Shaping an antibody interface for a DUF6193 family protein

The starting design is an antibody Fv with no reliably predicted position on its target, a DUF6193 family natural product biosynthesis protein from Streptomycetaceae. Nothing here has been assayed; all structures and effects on binding are computed.

Target: MTIDGMDGERDREWRAALGAWRPPHKAGDWASPAMWRLLQLAVDEPVLRALFPWTSMNELHVSTTGDFRDYRSESFPAISASASGFVVMAHPWGLEHVVLETSDPVAALACMVRLMEDRLPAP

Starting design: VH: EVQLVESGAEVKKPGASVKVSCKASGYTFTRYPITWVRQAPGQGLEWMGWIYIYYGVTNYAQRLQGRVTMTTDTSTSTAYMELRSLRSDDTAVYYCARVAYDDDVPPAVYFDPWGQGTLVTVSS VL: DIQMTQSPSSLSASVGDRVTITCRASQSIYPFLNWYQQKPGKAPKLLISAATSLQSGVPSRFSGSGSGTDFTLTISSLQPDDFATYYCQQTMGEDFTFGQGTKLEIK

Predicted complex (target, then binder):
Amino acid sequence: MTIDGMDGERDREWRAALGAWRPPHKAGDWASPAMWRLLQLAVDEPVLRALFPWTSMNELHVSTTGDFRDYRSESFPAISASASGFVVMAHPWGLEHVVLETSDPVAALACMVRLMEDRLPAP
Amino acid sequence: EVQLVESGAEVKKPGASVKVSCKASGYTFTRYPITWVRQAPGQGLEWMGWIYIYYGVTNYAQRLQGRVTMTTDTSTSTAYMELRSLRSDDTAVYYCARVAYDDDVPPAVYFDPWGQGTLVTVSS
Amino acid sequence: DIQMTQSPSSLSASVGDRVTITCRASQSIYPFLNWYQQKPGKAPKLLISAATSLQSGVPSRFSGSGSGTDFTLTISSLQPDDFATYYCQQTMGEDFTFGQGTKLEIK
């Protein structure tokens, strides 16, 4: 299925992101269970799977590159996850551009994918 | 100018509680987390936790879970850190800081600015 | 729990020297590493974010590098104002832990 090189690197990064958030979680952890649920769904989303995942604090981000120095030309949406729900941000700058708040991670991912499709070049 | 101004020094006895305040100005208070870091005399920096002000949701360092509470008052743009059941080894300078995103690597975060620090002395 | 180990713990150097401070993480964290400078009695000051991004107002003699688990702060020509303690910090995990610090002293 996946060929080594860029495909292999993306697969490693998705496995790393899932591993970083995998149970067991500490009691009272407000973010990790929600991030885990989100990532389990996100890894199976074809648009997102074709990208490199990044997590920071309790936010899921994606990029076309594994090199963070190339990030600043990109303006991709992100999702913040917590016990309070999921927040879709139109841009990678945290909570500055909230476009959706929902308790449903499927709805959050669908929103993120729709915003991504407007920003990715046509195949 | 983005600024964080902390409350004044405190002297406490073992078993008491302390509540340090951190007043923010120069930015939209609810859009950035506030974090707390302490430093015992002659020692390094110890991260204590942070609060996502937008949601009012907290994440505390494991070592402090059960003794620390972080809250905010959005009407005054003020964050609070309360540490209970104080011990002599809680003597430290307590800093607040804003968690900010890197413009070039947006998932990356850093602490800037910092408050001036609040000395809390716990002595018998 | 990501552990951060700095070395050396202390360093003596002369004005004009090239100084190198290293930070090692217990797992891969690139690029989620920051460097702070702290002078006695003062709050820490951010020097470098995201491993290599020099902050506005920080002299160009400071630089950061690294990959994976190994990171370096370099001062290319030490100045009198650079005597301080330096801390690395990781921001990849749930807890944002610091290295134990490197105290830089003048010879």
């Amino acid at each position: 299925m996946t060929i080594d090189g860029m495909d292999g690197e993306r697969d490693r990064e998705w496995r790393a992101a899932l591993g970083a958030w995998r149970p067991p979680h500490k009691a009272g952890d407000w973010a990790s269970p929600a991030m885990w649920r989100l990532l389990q769904l996100a890894v199976d989303e074809p648009v997102l799977r074709a990208l490199f995942p990044w997590t920071s604090m309790n936010e899921l981000h994606v990029s076309t590159t594994g090199d963070f120095r190339d990030y600043r030309s990109e303006s991709f949406p992100a999702i913040s996850a917590s016990a309070s729900g999921f927040v879709v941000m139109a841009h990678p700058w945290g909570l500055e551009h909230v476009v959706l708040e929902t308790s449903d991670p499927v709805a959050a991912l669908a929103c993120m994918v729709r915003l991504m499709e407007d920003r990715l070049p046509a195949p | 100018e983005v600024q964080l101004v902390e409350s004044g020094a405190e002297v406490k006895k073992p078993g008491a509680s302390v509540k340090v305040s951190c007043k923010a100005s120069g930015y939209t208070f609810t859009r950035y987390p506030i974090t707390w870091v302490r430093q015992a005399p002659g020692q390094g920096l110890e991260w204590m936790g942070w609060i996502y002000i937008y949601y009012g949701v907290t994440n505390y360092a494991q070592r402090l879970q059960g003794r620390v509470t972080m809250t905010t008052d959005t009407s005054t743009s003020t964050a609070y850190m309360e540490l209970r059941s104080l011990r002599s080894d809680d003597t430290a300078v307590y800093y607040c800081a804003r968690v900010a995103y890197d413009d070039d690597v947006p998932p990356a975060v850093y602490f800037d600015p910092w408050g001036q620090g609040t000395l809390v002395t716990v002595s018998s | 729990d990501i552990q951060m180990t700095q070395s050396p713990s202390s360093l003596s150097a002369s004005v004009g020297d090239r100084v190198t401070i290293t930070c090692r993480a217990s797992q891969s964290i690139y690029p989620f590493l920051n460097w702070y400078q702290q002078k006695p009695g003062k709050a820490p000051k951010l020097l470098i974010s995201a491993a290599t991004s020099l902050q506005s107002g920080v002299p160009s003699r400071f630089s950061g590098s690294g990959s994976g688990t190994d990171f370096t702060l370099t001062i290319s020509s030490l100045q009198p104002d650079d005597f301080a303690t330096y801390y690395c910090q990781q921001t990849m995990g749930e807890d944002f832990t610091f290295g134990q610090g490197t105290k830089l002293e003048i010879k």

Binder residues are marked VH or VL and numbered sequentially along each chain.

Does changing VH tyrosine 55 to phenylalanine, valine 57 to leucine and threonine 58 to phenylalanine, none with dependable starting contacts, make the binder stick better? Yes, predicted binding improves, and this variant becomes the current lead. VH Phe55 rests against target Val87 and Leu95, while VH Leu57 and Phe58 meet target Trp30. A more hydrophobic CDR-H2 probably suits these nonpolar partners, though this variant alone cannot apportion the credit.

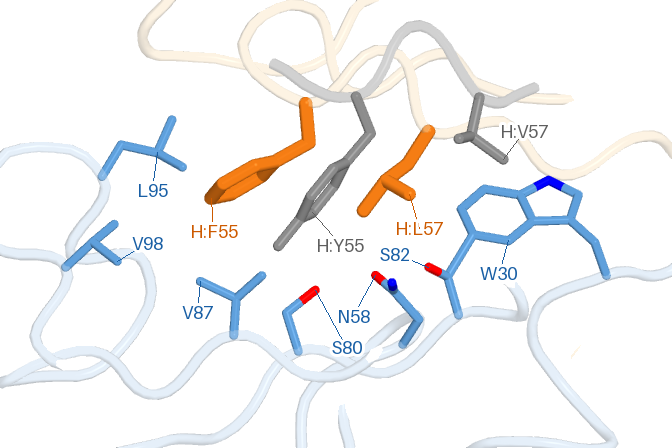
VH tyrosine 55 to phenylalanine and valine 57 to leucine near target Trp30, Val87 and Leu95, with old side chains gray, new ones orange and target residues blue. In every panel, a dashed line is a polar contact in that particular model; only those that persist from model to model count as bonds in the text.

Does returning VH phenylalanine 58 to threonine, where the ring touches target Trp30, give stronger binding than the current lead? No, modelled binding weakens, so Phe58 stays. The variant has no dependable placement, suggesting that phenylalanine helps seat this loop in a way the small, polar threonine cannot.

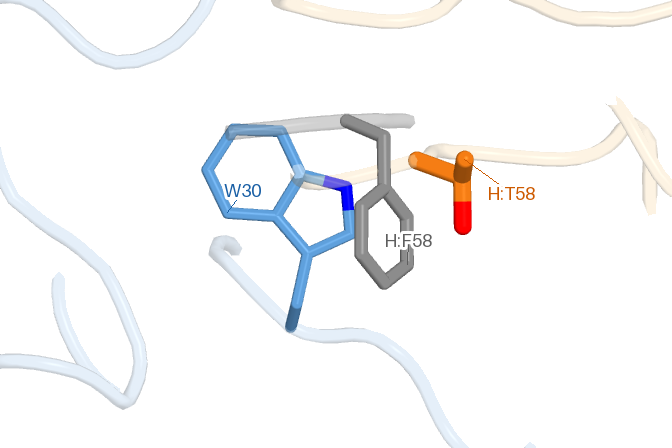
VH phenylalanine 58 to threonine, beside target Trp30.

In CDR-L3, VL Glu94 contacts target Trp21, hydrogen-bonds to Ser32 and lies near Asp29. What verdict describes the predicted effect of glutamate 94 to valine? Improvement. The valine lies against target Met57 and is carried forward. Relieving repulsion between two negative charges, while adding nonpolar contact, probably outweighs the lost hydrogen bond.

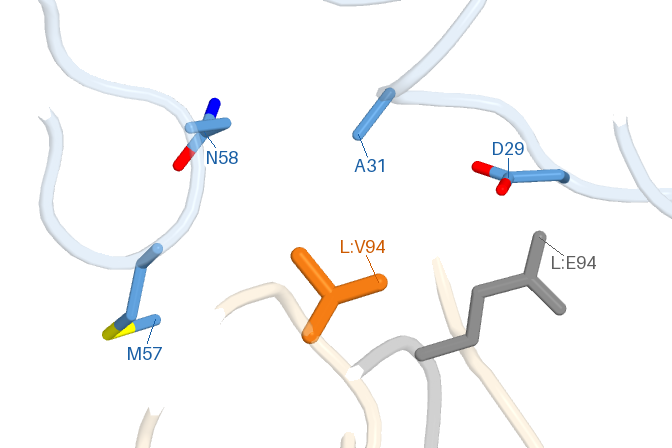
VL glutamate 94 to valine near target Asp29 and Met57, with the old binder laid onto the new pose.

Is binding worse or better with VH leucine 57 to valine, which shortens a side chain touching target Trp30? Worse, in the prediction, and Leu57 remains. Valine only grazes target Asn58, Ser82 and Ser84, and Trp30 also loses its contacts with VH Trp50 and the VH Phe58 backbone. Leucine's reach seems to hold this cluster together.

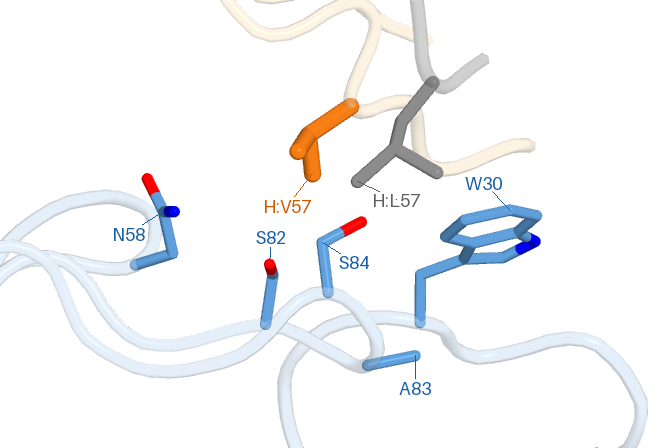
VH leucine 57 to valine, with target Trp30, Asn58, Ser82 and Ser84.

VH Tyr52, in CDR-H2, sits against target Trp30, Asn58 and Leu95. Would tyrosine 52 to arginine count as affinity-maturing? Yes, computed affinity rises, and the substitution joins the current lead. Arginine forms a salt bridge with target Glu59, hydrogen-bonds to Asn58 and Ser80, and lies along Met57 and Trp93. Its long stem and positive tip appear to suit an acidic residue among hydrophobic neighbors.

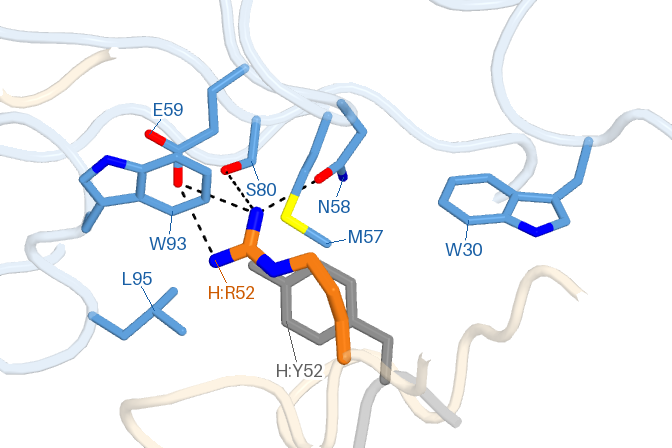
VH tyrosine 52 to arginine, with target Met57, Asn58, Glu59 and Trp93.

What does VH tryptophan 50 to glutamine, replacing a CDR-H2 ring that rests on target Met57, do to affinity? It reduces predicted affinity sharply, so Trp50 is kept. Glutamine hardly reaches Met57, the binder shifts, and VH Arg52 loses contact with target Trp93. The broad ring likely provides support that a smaller, polar side chain cannot.

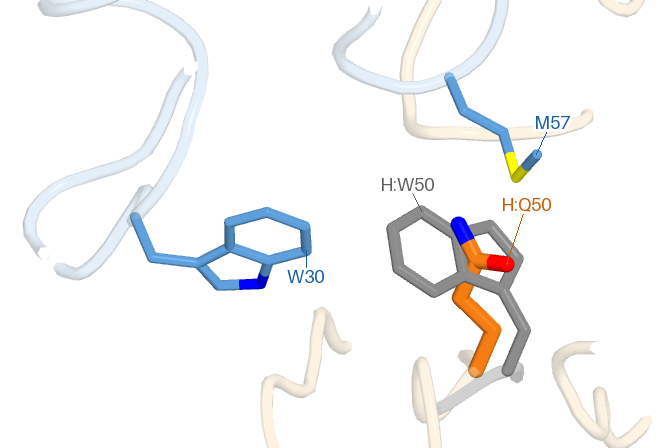
VH tryptophan 50 to glutamine, near target Trp30 and Met57.

VL Pro31, in CDR-L1, touches target Phe68. Does proline 31 to methionine make the binder stick better? No, it makes modelled binding worse, and the current lead stands. Methionine reaches both Phe68 and Arg69 of the target, but the binder moves and VH Pro106 loses its contacts with target Pro92 and Trp93. The longer, flexible side chain may gain locally at the expense of CDR-H3.

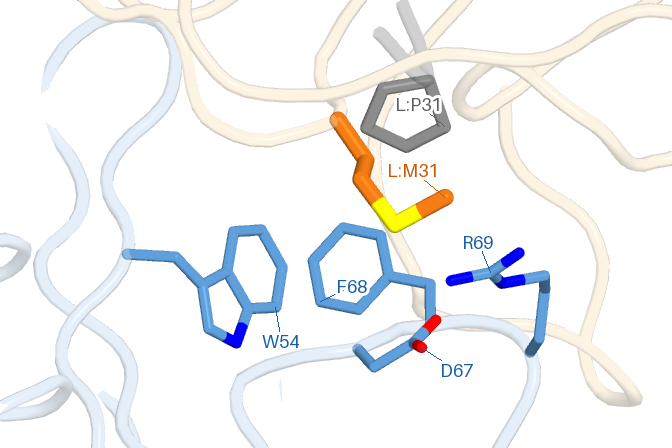
VL proline 31 to methionine, with target Phe68 and Arg69.

In the current lead, VH Phe58 only brushes target Trp30, VH Val109 in CDR-H3 lies against target Trp93, and VL Ala50 in CDR-L2 skims target Phe68. Do VH phenylalanine 58 to alanine, VH valine 109 to serine and VL alanine 50 to valine together bring stronger binding? No, predicted binding weakens, and none is kept. VH Ala58 makes a backbone hydrogen bond to Trp30 and VL Val50 meets Phe68, but VH Ser109 leaves Trp93 and only grazes target Ser56. Lost hydrophobic bulk in VH may be the cost, though no single substitution can be blamed.

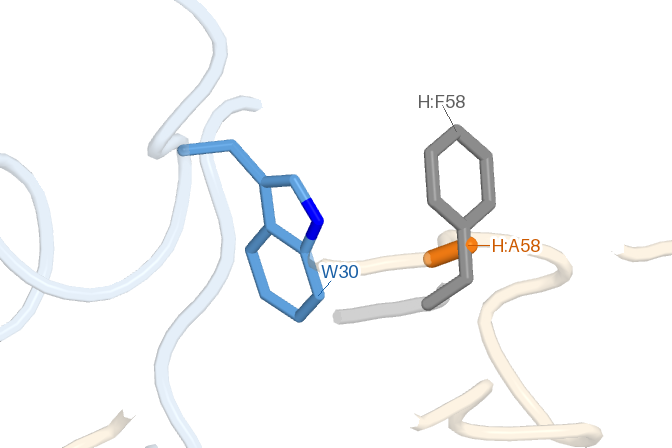
VH phenylalanine 58 to alanine, beside target Trp30.

VL Phe32, in CDR-L1, presses against target Trp54. What verdict sums up the computed effect of phenylalanine 32 to glycine? Improvement. This variant becomes the current lead, although glycine has no lasting target contact. The binder resettles: VH Arg31 hydrogen-bonds to the target Trp93 backbone, VH Gln62 meets target Lys26, and VH Pro106 trades target Pro92 and Trp93 for Phe68. Removing the ring, or freeing the backbone, may allow a better overall fit.

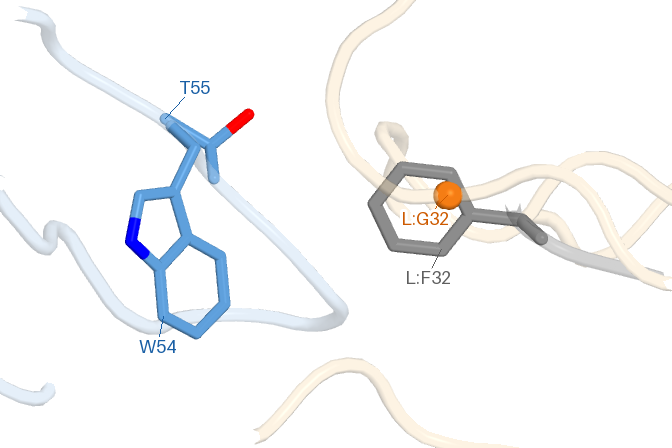
VL phenylalanine 32 to glycine, near target Trp54 and Thr55.

Is binding worse or better with VL proline 31 to isoleucine, where proline still touches target Phe68? Worse, as modelled, so Pro31 stays. Isoleucine contacts target Trp54 as well as Phe68, but VH Arg31 and Pro107 lose their hydrogen bonds to target Trp93. As with methionine, extra local contact comes with losses elsewhere, suggesting that proline's compact, rigid shape matters.

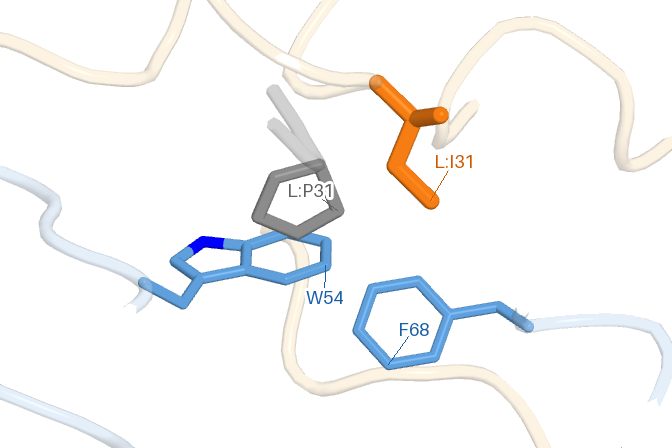
VL proline 31 to isoleucine, with target Trp54 and Phe68.

VH Pro107, in CDR-H3, nestles among target Trp54, Tyr71 and Pro92, with a backbone hydrogen bond to Trp93. Would proline 107 to leucine mature affinity? No, predicted affinity stays about flat, and proline is retained. Leucine contacts target Trp54, His61, Phe68 and Tyr71, while VH Pro106 takes over Pro92 and Trp93. The loop seems to redistribute its contacts with little net gain.

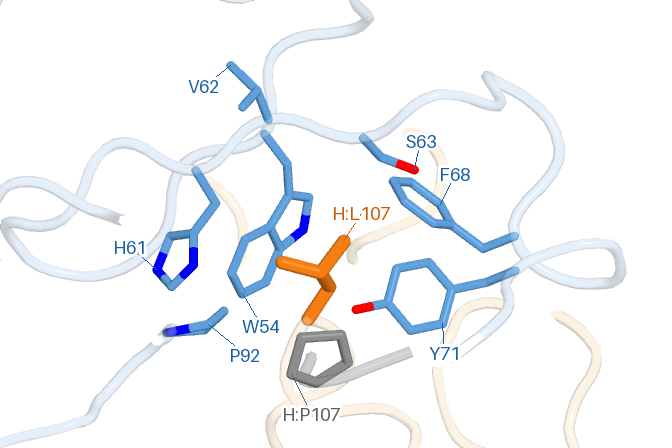
VH proline 107 to leucine, among target Trp54, His61, Phe68 and Tyr71.

VL Thr91, in CDR-L3, hydrogen-bonds through its backbone to target Ser56. What does threonine 91 to tyrosine do to affinity? It leaves expected affinity essentially alone and is not adopted. Tyrosine keeps the same bond, and because that bond comes from the main chain, the side chain plausibly matters little.

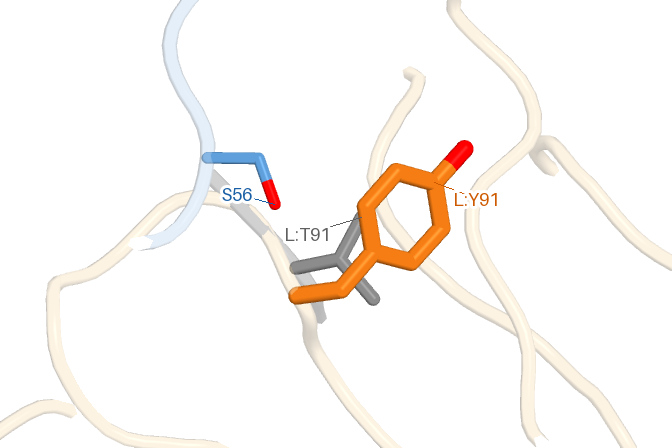
VL threonine 91 to tyrosine, beside target Ser56.

VH Asn59, in CDR-H2, makes only glancing contact with target Asp29. Does asparagine 59 to aspartate help the binder stick? No, it makes predicted binding far worse, and Asn59 remains. The binder can no longer be placed reliably. Since the two side chains are similar in size, the likely cause is the new negative charge next to Asp29.

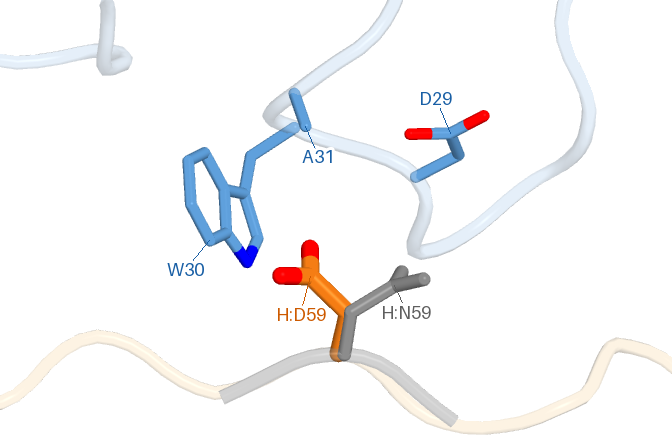
VH asparagine 59 to aspartate near target Asp29, with the variant laid onto the earlier design's pose.

Does VH valine 105 to threonine, at a CDR-H3 position just brushing target Tyr71, bring stronger binding? No; computed binding roughly matches the current lead, which keeps valine. Threonine has a similar shape and touches Tyr71 just as lightly, so its added polarity probably counts for little.

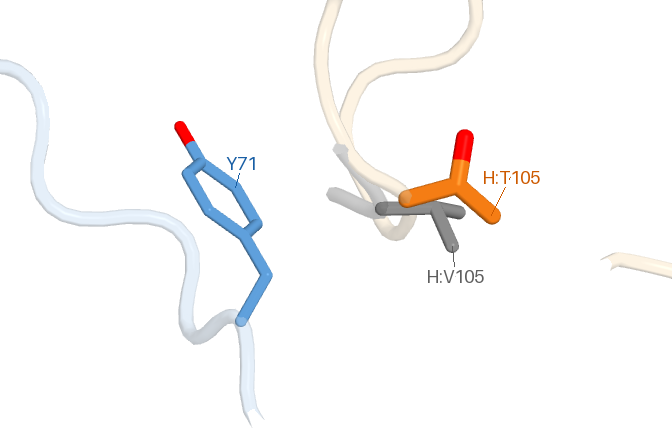
VH valine 105 to threonine, beside target Tyr71.

The best design overall combines VH Arg52, Phe55, Leu57 and Phe58 with VL Gly32 and Val94. It is predicted to bind far better than the starting design, through a confidently modelled interface.

Final design: VH: EVQLVESGAEVKKPGASVKVSCKASGYTFTRYPITWVRQAPGQGLEWMGWIRIYFGLFNYAQRLQGRVTMTTDTSTSTAYMELRSLRSDDTAVYYCARVAYDDDVPPAVYFDPWGQGTLVTVSS VL: DIQMTQSPSSLSASVGDRVTITCRASQSIYPGLNWYQQKPGKAPKLLISAATSLQSGVPSRFSGSGSGTDFTLTISSLQPDDFATYYCQQTMGVDFTFGQGTKLEIK

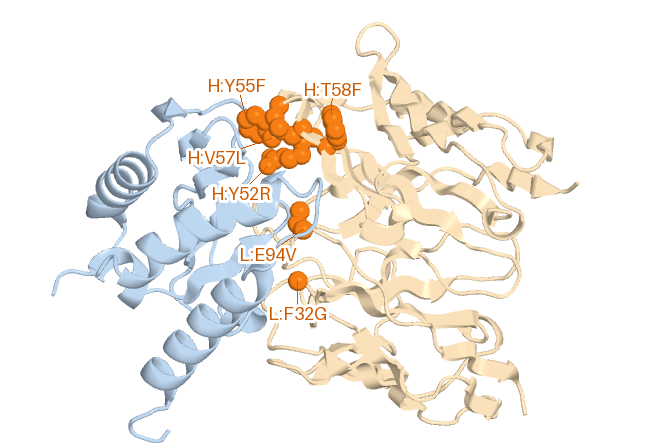
The final complex, with the target pale blue, the binder pale orange and side chains that differ from the start as orange spheres.

For this target, the predictions favor a largely hydrophobic CDR-H2 with one well-placed positive charge. That means tryptophan at VH 50 against target Trp30 and Met57, leucine at VH 57 and phenylalanine at VH 58 beside Trp30, and arginine at VH 52 paired with target Glu59. VH Phe55 covers target Val87 and Leu95, though it is never tested alone. In CDR-H3, VH Tyr101 and Val109 meet target Trp93, while VH Pro106 and Pro107 offer nonpolar surfaces to target Trp54, Phe68 and Tyr71.

In VL, the predictions favor proline at 31, glycine at 32 and an uncharged, nonpolar valine at 94, with the backbone of 91 to 93 bonding to target Thr55 through Met57. They disfavor acidic side chains near target Asp29, the smaller replacements tried at VH 50, 57 and 58, and extra bulk at VL 31 or 32, even when that bulk adds a local contact.